User: My target is the XisI protein from Bacteroidota: MAKALKYEKAIINFLNEYSQIKPYGFKNVNNQVIIDKKNQHYQLIRVGWHERKHVHYAVFHFDIIDGKIWIQQNRTDRPVVDELVELGIPEKDIVVACFTPVEMPEQAAA

The starting antibody Fv is: VH: QVQLVESGPGRVKPSQTLSLTCTVSGDSISNGGYSQNWIRQPAGKELEWIGRISYSGYTKYNPSLKSRVTISVDRSKNEFSLTLNSVTAADTAVYFCGRSFDDGSFAYWGQGTLVTVSS VL: AIQMTQSPSTLSASVGDRVTITCRASQDISLQLAWYQQKPGKAPKLLIYDASNLESGVPTRFSGSGSGTEFTLTISSLQPDDFASYYCQQGVYYSTFGRGTKVEIK

Predicted structure:
Amino acid sequence: MAKALKYEKAIINFLNEYSQIKPYGFKNVNNQVIIDKKNQHYQLIRVGWHERKHVHYAVFHFDIIDGKIWIQQNRTDRPVVDELVELGIPEKDIVVACFTPVEMPEQAAA
Amino acid sequence: QVQLVESGPGRVKPSQTLSLTCTVSGDSISNGGYSQNWIRQPAGKELEWIGRISYSGYTKYNPSLKSRVTISVDRSKNEFSLTLNSVTAADTAVYFCGRSFDDGSFAYWGQGTLVTVSS
Amino acid sequence: AIQMTQSPSTLSASVGDRVTITCRASQDISLQLAWYQQKPGKAPKLLIYDASNLESGVPTRFSGSGSGTEFTLTISSLQPDDFASYYCQQGVYYSTFGRGTKVEIK
């Protein structure tokens, strides 16, 4: 309980800080932080229009699954694992799931 | 306007340390949207990324150079620096500083400074 | 590390020609590819970011396309100012440049 709350706070703080960074070159595109605390899904997405190109994609997507932080998406050069470790999160509790296939745990009665 | 200017000695003797500084104006190097980078290009050859330092201080180096490279920041001067140890003639190149956004693209480049490694 | 294979290495063309340069990534990089122009003695200049987005101030005759592992830079009608070297680049983890394409006068 206290561990999961610590991990959630770290993720939400990171996403809120990052959301203040304007997307380079996208005049009509905004960052949106989407938080589902109940199911432990946390995203930052980019939404809008660059000229006639519709922009809608996840920049970051984190889940908390069985007490571990899953990095489901990182479309940046940010060293998210290192940053989370610096905040005191053990590397063993961090799963990088966005570069190679990783089997997700079966969802308990959702 | 954001501007980057490289500075440092134009000549370094073999086996010594190359040190360069990039001064950033028009924006803070602490802006979380950008990483600070060093790139080099030997005469008539390809661009080679040396490494970067994130706004939060984390570094990533080209594996071919990482044993000899240090990149650091001086936030009070709005500068970042390159140190390359144990240089040889193969390190003779034009050195650029650059700022990358989170997609890794370099929208901002310095003018470049030639560093010659010779006796 | 992600390798970028750029072709051709040299291209001879005349003013008015349509020029196509290709870049292949050794793994899926989605849209995270940039194109640069470099003239002798100058720093590279960003032309295209995010595979297809034109940088401010770049002429509309330049365009980028592709996703995943295959990307193309096109100059629809080559102008005298376009004789230069062109590089593709990606910056996920390690930044990697293609070896460049020199566009020369035919």

Where does it sit?

Reply: The structures and binding effects described here are all computed, and none is measured. HC and LC mark the antibody's heavy and light chains, each numbered sequentially.

The Fv covers the target loop from Arg75 to Pro79. The HC also reaches an acidic helix bearing target Asp82, Glu83 and Glu86, while the LC meets target Lys53 and Phe99. Both chains touch target Tyr24.

User: HC Asp102, in CDR-H3, forms a salt bridge with target Arg46, hydrogen-bonds to Tyr18, rests against Thr76 and pairs backbones with Asp77. Briefly: HC D102E and binding?

Reply: It is predicted to impair it. The variant has no reliable placement on the target, so contacts cannot explain why a longer acid does worse in this sequence. The parent sequence stays.

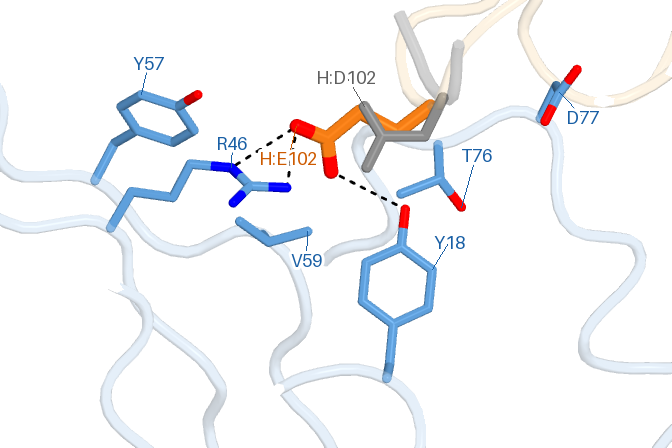
HC D102E is shown near target Tyr18, Arg46 and Asp77, with the old side chain gray, the new one orange and target residues blue. Throughout, dashed lines are the polar contacts of just the one model drawn; the description keeps to bonds found in a majority of the models.

User: HC Gly33 grazes target Ile21, and LC Tyr93 lies against target Phe99. If we make HC G33P and LC Y93L, do we lose affinity?

Reply: Yes, predicted affinity falls, and neither change is kept. No dependable bound structure emerges. Proline may restrict the CDR-H1 backbone, but its effect cannot be separated from the leucine's.

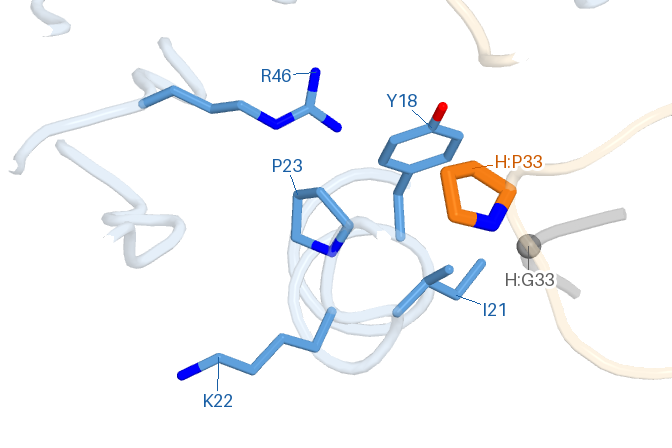
HC G33P is shown near target Ile21, Lys22 and Pro23.

User: HC Gly33 and Ser56 brush target Ile21 and Glu83, respectively. LC framework residue Tyr49 contacts target Tyr24 and hydrogen-bonds to the Gly25 backbone. Evaluate the effect of HC G33A, HC S56E and LC Y49L on affinity.

Reply: Predicted affinity decreases sharply, so the parent sequence stands. The binding geometry is uncertain. Leucine lacks tyrosine's ring and hydroxyl, and glutamate could be repelled by the acidic helix, so either might contribute.

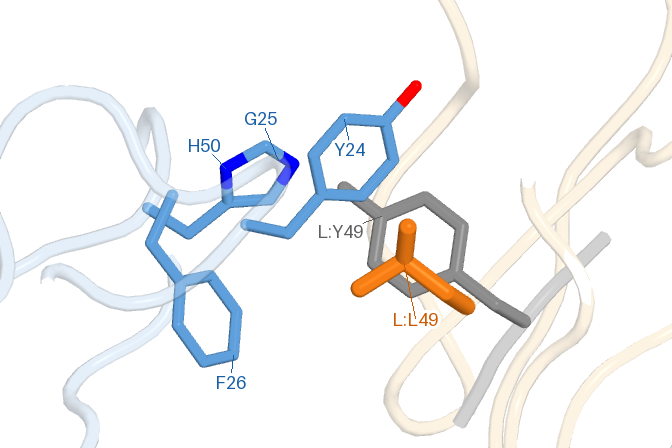
LC Y49L is shown with target Tyr24, Gly25, Phe26 and His50.

User: HC Tyr58, in CDR-H2, lies across target Pro79, Asp82, Glu83 and Glu86, while HC Asp102 holds target Arg46 and Tyr18. Can you tell me whether HC Y58K with D102S damages the interface?

Reply: Yes, binding likely suffers badly, and both are dropped. The model cannot place this variant confidently. Serine cannot supply the charge that pairs with target Arg46, though losing the HC ring at 58 may matter too.

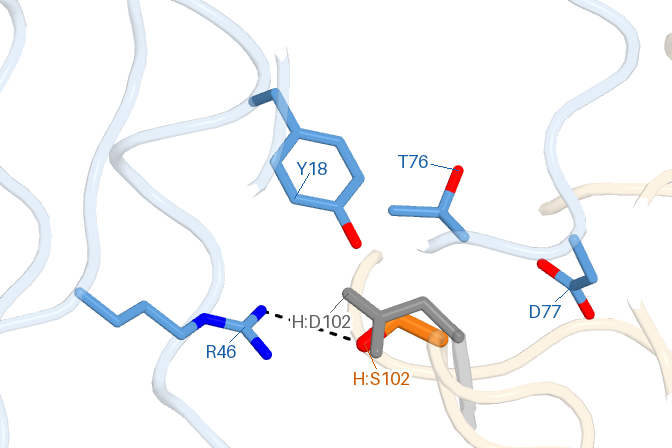
HC D102S is shown with target Tyr18, Arg46, Thr76 and Asp77.

User: HC Phe101, in CDR-H3, sits against target Pro23, Tyr24 and Arg46. Briefly: HC F101I and binding?

Reply: It improves predicted binding and enters the parent sequence. Isoleucine keeps only target Tyr24. LC Tyr49 also loses target Gly25, and LC Asp50 loses its salt bridge to target Lys53. These losses do not explain the gain; perhaps a smaller, branched side chain fits more easily.

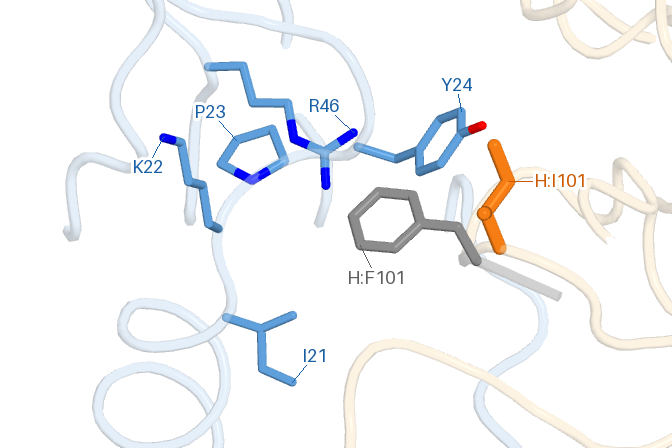
HC F101I is shown beside target Pro23, Tyr24 and Arg46.

User: HC Asp102 still engages target Tyr18, Arg46, Thr76 and Asp77. If we make HC D102E next to the new isoleucine, do we lose affinity?

Reply: No, predicted affinity is roughly kept, though the parent sequence retains aspartate. Glutamate reaches the same partners, while HC Arg52 loses its salt bridge to target Asp77 and LC Gln32 its hydrogen bond to the target Arg75 backbone. Since this change hurts beside HC Phe101, tolerance for the longer acid appears to depend on its neighbor.

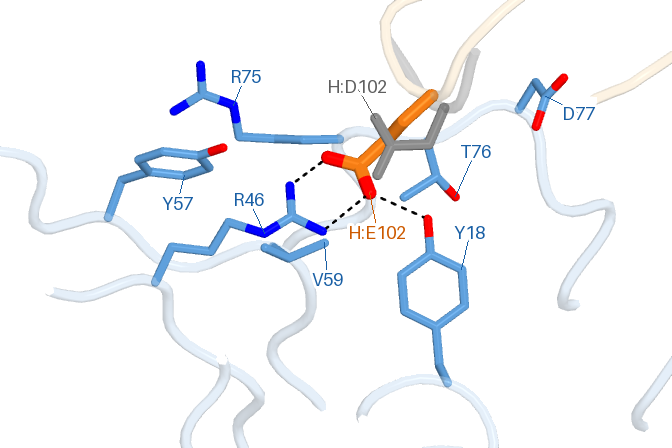
HC D102E is shown among target Tyr18, Arg46, Arg75 and Asp77.

User: HC Tyr55 hydrogen-bonds to target Arg78. LC Asn53 touches target His50 and hydrogen-bonds to target Lys53, and LC Val92 meets target Phe99. Evaluate the effect of HC Y55D, LC N53D and LC V92E.

Reply: Computed affinity decreases greatly, and none is kept. LC Asp53 gains a salt bridge to target Lys53, but HC Asp55 hardly reaches target Arg78, and LC Glu92 only skims target Phe99. Lost packing and a charge beside a hydrophobic ring may outweigh the new ion pair.

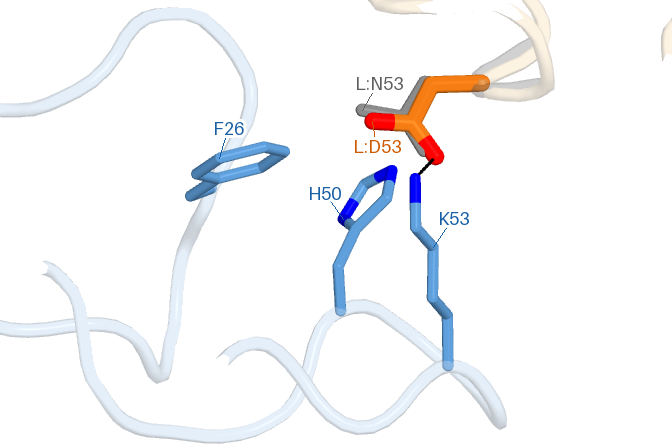
LC N53D is shown with target Phe26, His50 and Lys53.

User: HC Tyr55 holds target Arg78, HC Tyr58 covers the acidic helix and hydrogen-bonds to its Glu86, and LC Tyr93 touches target Phe99. Would HC Y55H, HC Y58F and LC Y93L damage the interface?

Reply: No, they are predicted to benefit binding, and all three carry forward. HC Phe58 preserves the packing, suggesting that the hydroxyl is dispensable. HC His55 only brushes target Arg78, and LC Leu93 grazes target Asp77 and Pro79. The contacts offer no clear cause for the gain.

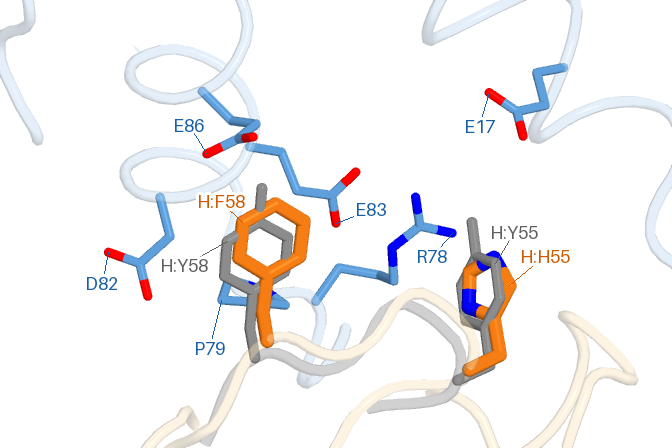
HC Y58F and Y55H are shown with target Arg78, Pro79, Asp82, Glu83 and Glu86.

User: HC Asp102 pairs with target Arg46. In CDR-L1, LC Ser30 hydrogen-bonds to target Arg75 and LC Leu31 leans on it, while LC Val92 contacts target Phe99. Briefly: HC D102E plus LC S30N, L31T and V92A, and binding?

Reply: Together they improve modelled binding and join the parent sequence. HC Glu102 keeps the aspartate's interactions and adds packing against target Tyr18. At target Arg75 the roles swap, with LC Asn30 packing and LC Thr31 hydrogen-bonding. LC Ala92 scarcely reaches target Phe99, but HC Ser54 and His55 settle against target Pro79 and Arg78. A closer fit along this loop may be responsible, though no single change can claim it.

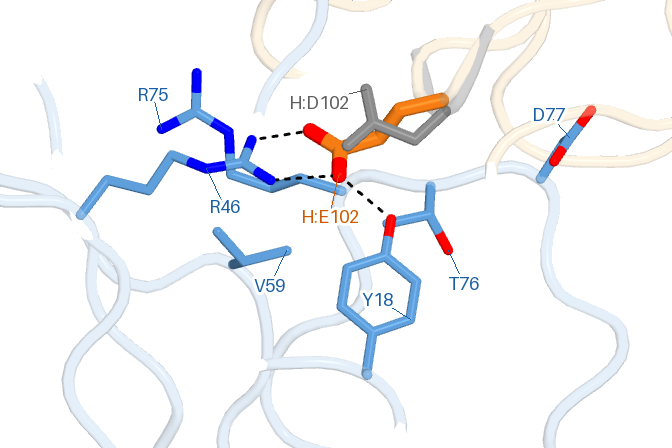
HC D102E is shown with target Tyr18, Arg46, Thr76 and Asp77.

User: HC Phe58 covers the acidic helix, HC Ile101 touches target Tyr24, and HC Glu102 bridges to target Arg46. If we make HC F58S, I101L and E102D, do we lose affinity?

Reply: Yes, predicted affinity falls steeply, so the parent sequence stays. HC Leu101 and Asp102 preserve their predecessors' contacts, but HC Ser58 hardly reaches the helix, and nearby CDR-H2 packing loosens. Losing the ring is the most visible suspect.

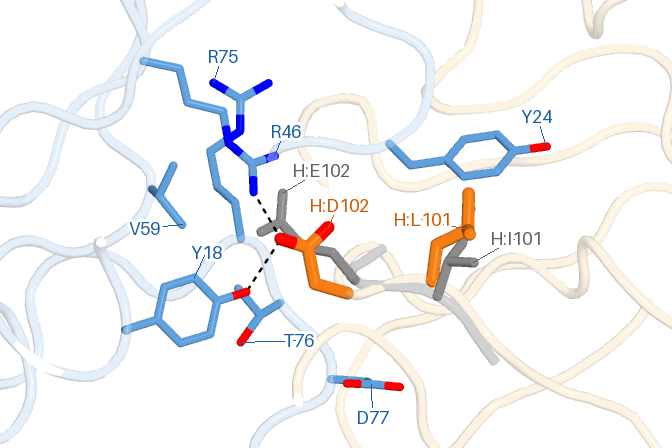
HC E102D and I101L are shown near target Tyr18, Tyr24 and Arg46.

User: HC Ser35 now just grazes target Asp77. LC Thr31 hydrogen-bonds to target Arg75, and LC Glu55 to target Tyr24. Evaluate the effect of HC S35Y, LC T31D and LC E55S.

Reply: Expected affinity decreases markedly, and the variant is set aside. HC Tyr35 presses against target Asp77, Arg78 and Pro79, LC Asp31 forms a salt bridge with target Arg75, and LC Ser55 keeps the hydrogen bond. However, CDR-H2 loses packing, along with the salt bridge from HC Lys60 to target Asp82. The bulky tyrosine may wedge the surfaces apart.

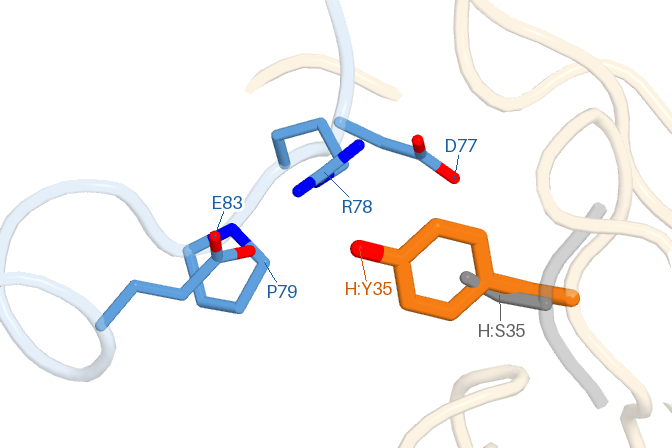
HC S35Y is shown beside target Asp77, Arg78 and Pro79.

User: HC Ser35 brushes target Asp77, LC Tyr49 rests on target Tyr24, LC Asp50 skims target Tyr57 and Arg75, and LC Ser52 hydrogen-bonds to target Lys53. Can you tell me whether HC S35P with LC Y49H, D50V and S52K damages the interface?

Reply: Yes, binding is predicted to suffer severely, and none carries forward. HC Pro35 and LC His49 keep similar contacts, but LC Val50 has no stable partner and LC Lys52 loses the hydrogen bond. Removing an acid and adding a base near target Lys53 and Arg75 may be unfavorable, and proline could distort CDR-H1.

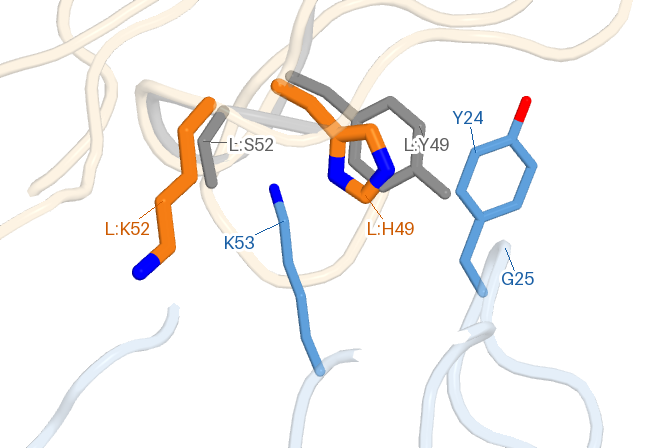
LC Y49H and S52K are shown with target Tyr24, Gly25 and Lys53.

User: HC Gly33 lightly touches target Ile21, HC Phe58 lies on the acidic helix, and LC Ser52 bonds to target Lys53. Briefly: HC G33I, HC F58R and LC S52Y, and binding?

Reply: There is little predicted effect, so the parent sequence remains. HC Ile33 contacts target Lys22 and Tyr24, and HC Arg58 forms salt bridges with target Glu83 and Glu86. LC Tyr52 finds no lasting partner, and some CDR-H2 packing disappears. The gains and losses may cancel.

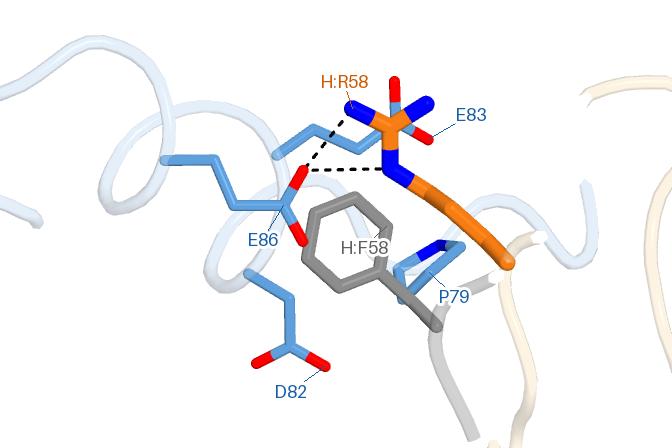
HC F58R is shown with target Pro79, Asp82, Glu83 and Glu86.

User: HC Ser56 has no consistent target contact, and HC Ser100 hydrogen-bonds to target Asp77. If we make HC S56K and S100A, do we lose affinity?

Reply: No, we gain predicted affinity, and both enter the parent sequence. HC Lys56 forms salt bridges with target Glu83 and Glu86. HC Ala100 gives up its bond to target Asp77, but HC Ser35 makes one instead, and the HC Gly32 backbone bonds to target Arg78. Complementing the helix's charge while keeping HC Phe58 plausibly helps, although the lysine is not tested alone.

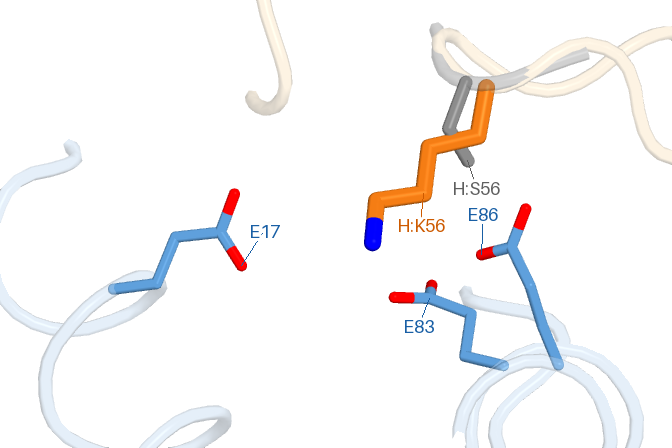
HC S56K is shown with target Glu17, Glu83 and Glu86.

User: HC Ser35 bonds to target Asp77, HC Gly104 brushes the same residue, and HC Ala107 sits against target Tyr24. Evaluate the effect of HC S35F, G104S and A107D.

Reply: Modelled affinity decreases sharply, and none is retained. HC Phe35 contacts target Asp77 and Arg78, HC Ser104 hydrogen-bonds to target Asp77, and HC Asp107 still meets target Tyr24. Salt bridges to target Asp82 and Glu83 are lost. A ring at HC 35 may again crowd the loop, and burying the new acid could add a cost.

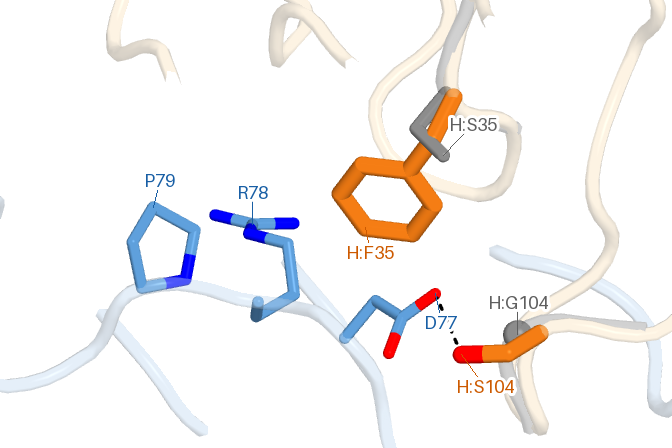
HC S35F and G104S are shown near target Asp77, Arg78 and Pro79.

User: The HC Gly32 backbone bonds to target Arg78, while HC Arg52 and Lys60 pair with target Asp77 and Asp82, respectively. Would HC G32L, R52M and K60G damage the interface?

Reply: Yes, binding is expected to suffer greatly, leaving the parent sequence unchanged. HC Leu32 finds target Ile21, but the backbone bond and both salt bridges vanish, and HC Lys56 trades target Glu83 for Glu17. Removing positive charges from this acidic surface probably contributes.

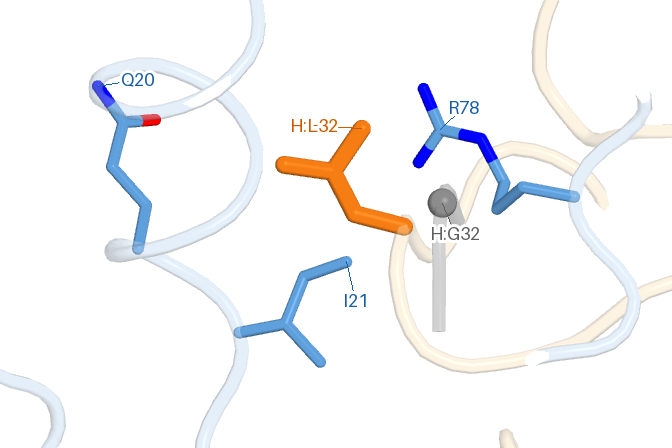
HC G32L is shown with target Gln20, Ile21 and Arg78.

User: Which design is best overall?

Reply: It carries HC Y55H, S56K, Y58F, S100A, F101I and D102E, with LC S30N, L31T, V92A and Y93L. Its interface is confidently modelled, and its predicted binding is far better than the starting design's.

Its sequence is: VH: QVQLVESGPGRVKPSQTLSLTCTVSGDSISNGGYSQNWIRQPAGKELEWIGRISHKGFTKYNPSLKSRVTISVDRSKNEFSLTLNSVTAADTAVYFCGRAIEDGSFAYWGQGTLVTVSS VL: AIQMTQSPSTLSASVGDRVTITCRASQDINTQLAWYQQKPGKAPKLLIYDASNLESGVPTRFSGSGSGTEFTLTISSLQPDDFASYYCQQGALYSTFGRGTKVEIK

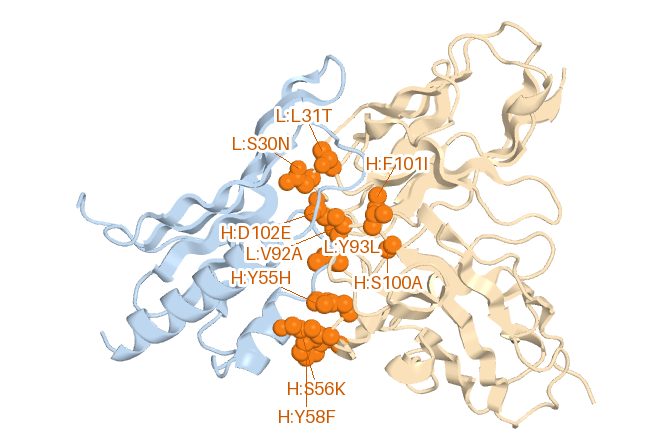
The whole final complex is shown with the target pale blue, the binder pale orange and side chains that differ from the start as orange spheres.

User: What does this target want from a binder?

Reply: The predictions favor an acid at HC 102 for target Arg46 and Tyr18, with glutamate accommodated once HC 101 is isoleucine. They favor positive charges at HC 52, 56 and 60, facing target Asp77 and the acidic helix, and a ring at HC 58, although arginine appears tolerable there. HC Ile101 and Ala107, with LC Tyr49 and Glu55, surround target Tyr24. Neutral polar residues at LC 30 to 32 suit target Arg75, and aliphatic ones at LC 92 and 93 suit target Phe99.

They disfavor rings or proline at HC 35, serine at HC 58 or 102, acids facing the acidic helix or target Phe99, and added positive charge near target Lys53. These warnings come from combined changes, so each remains an inference.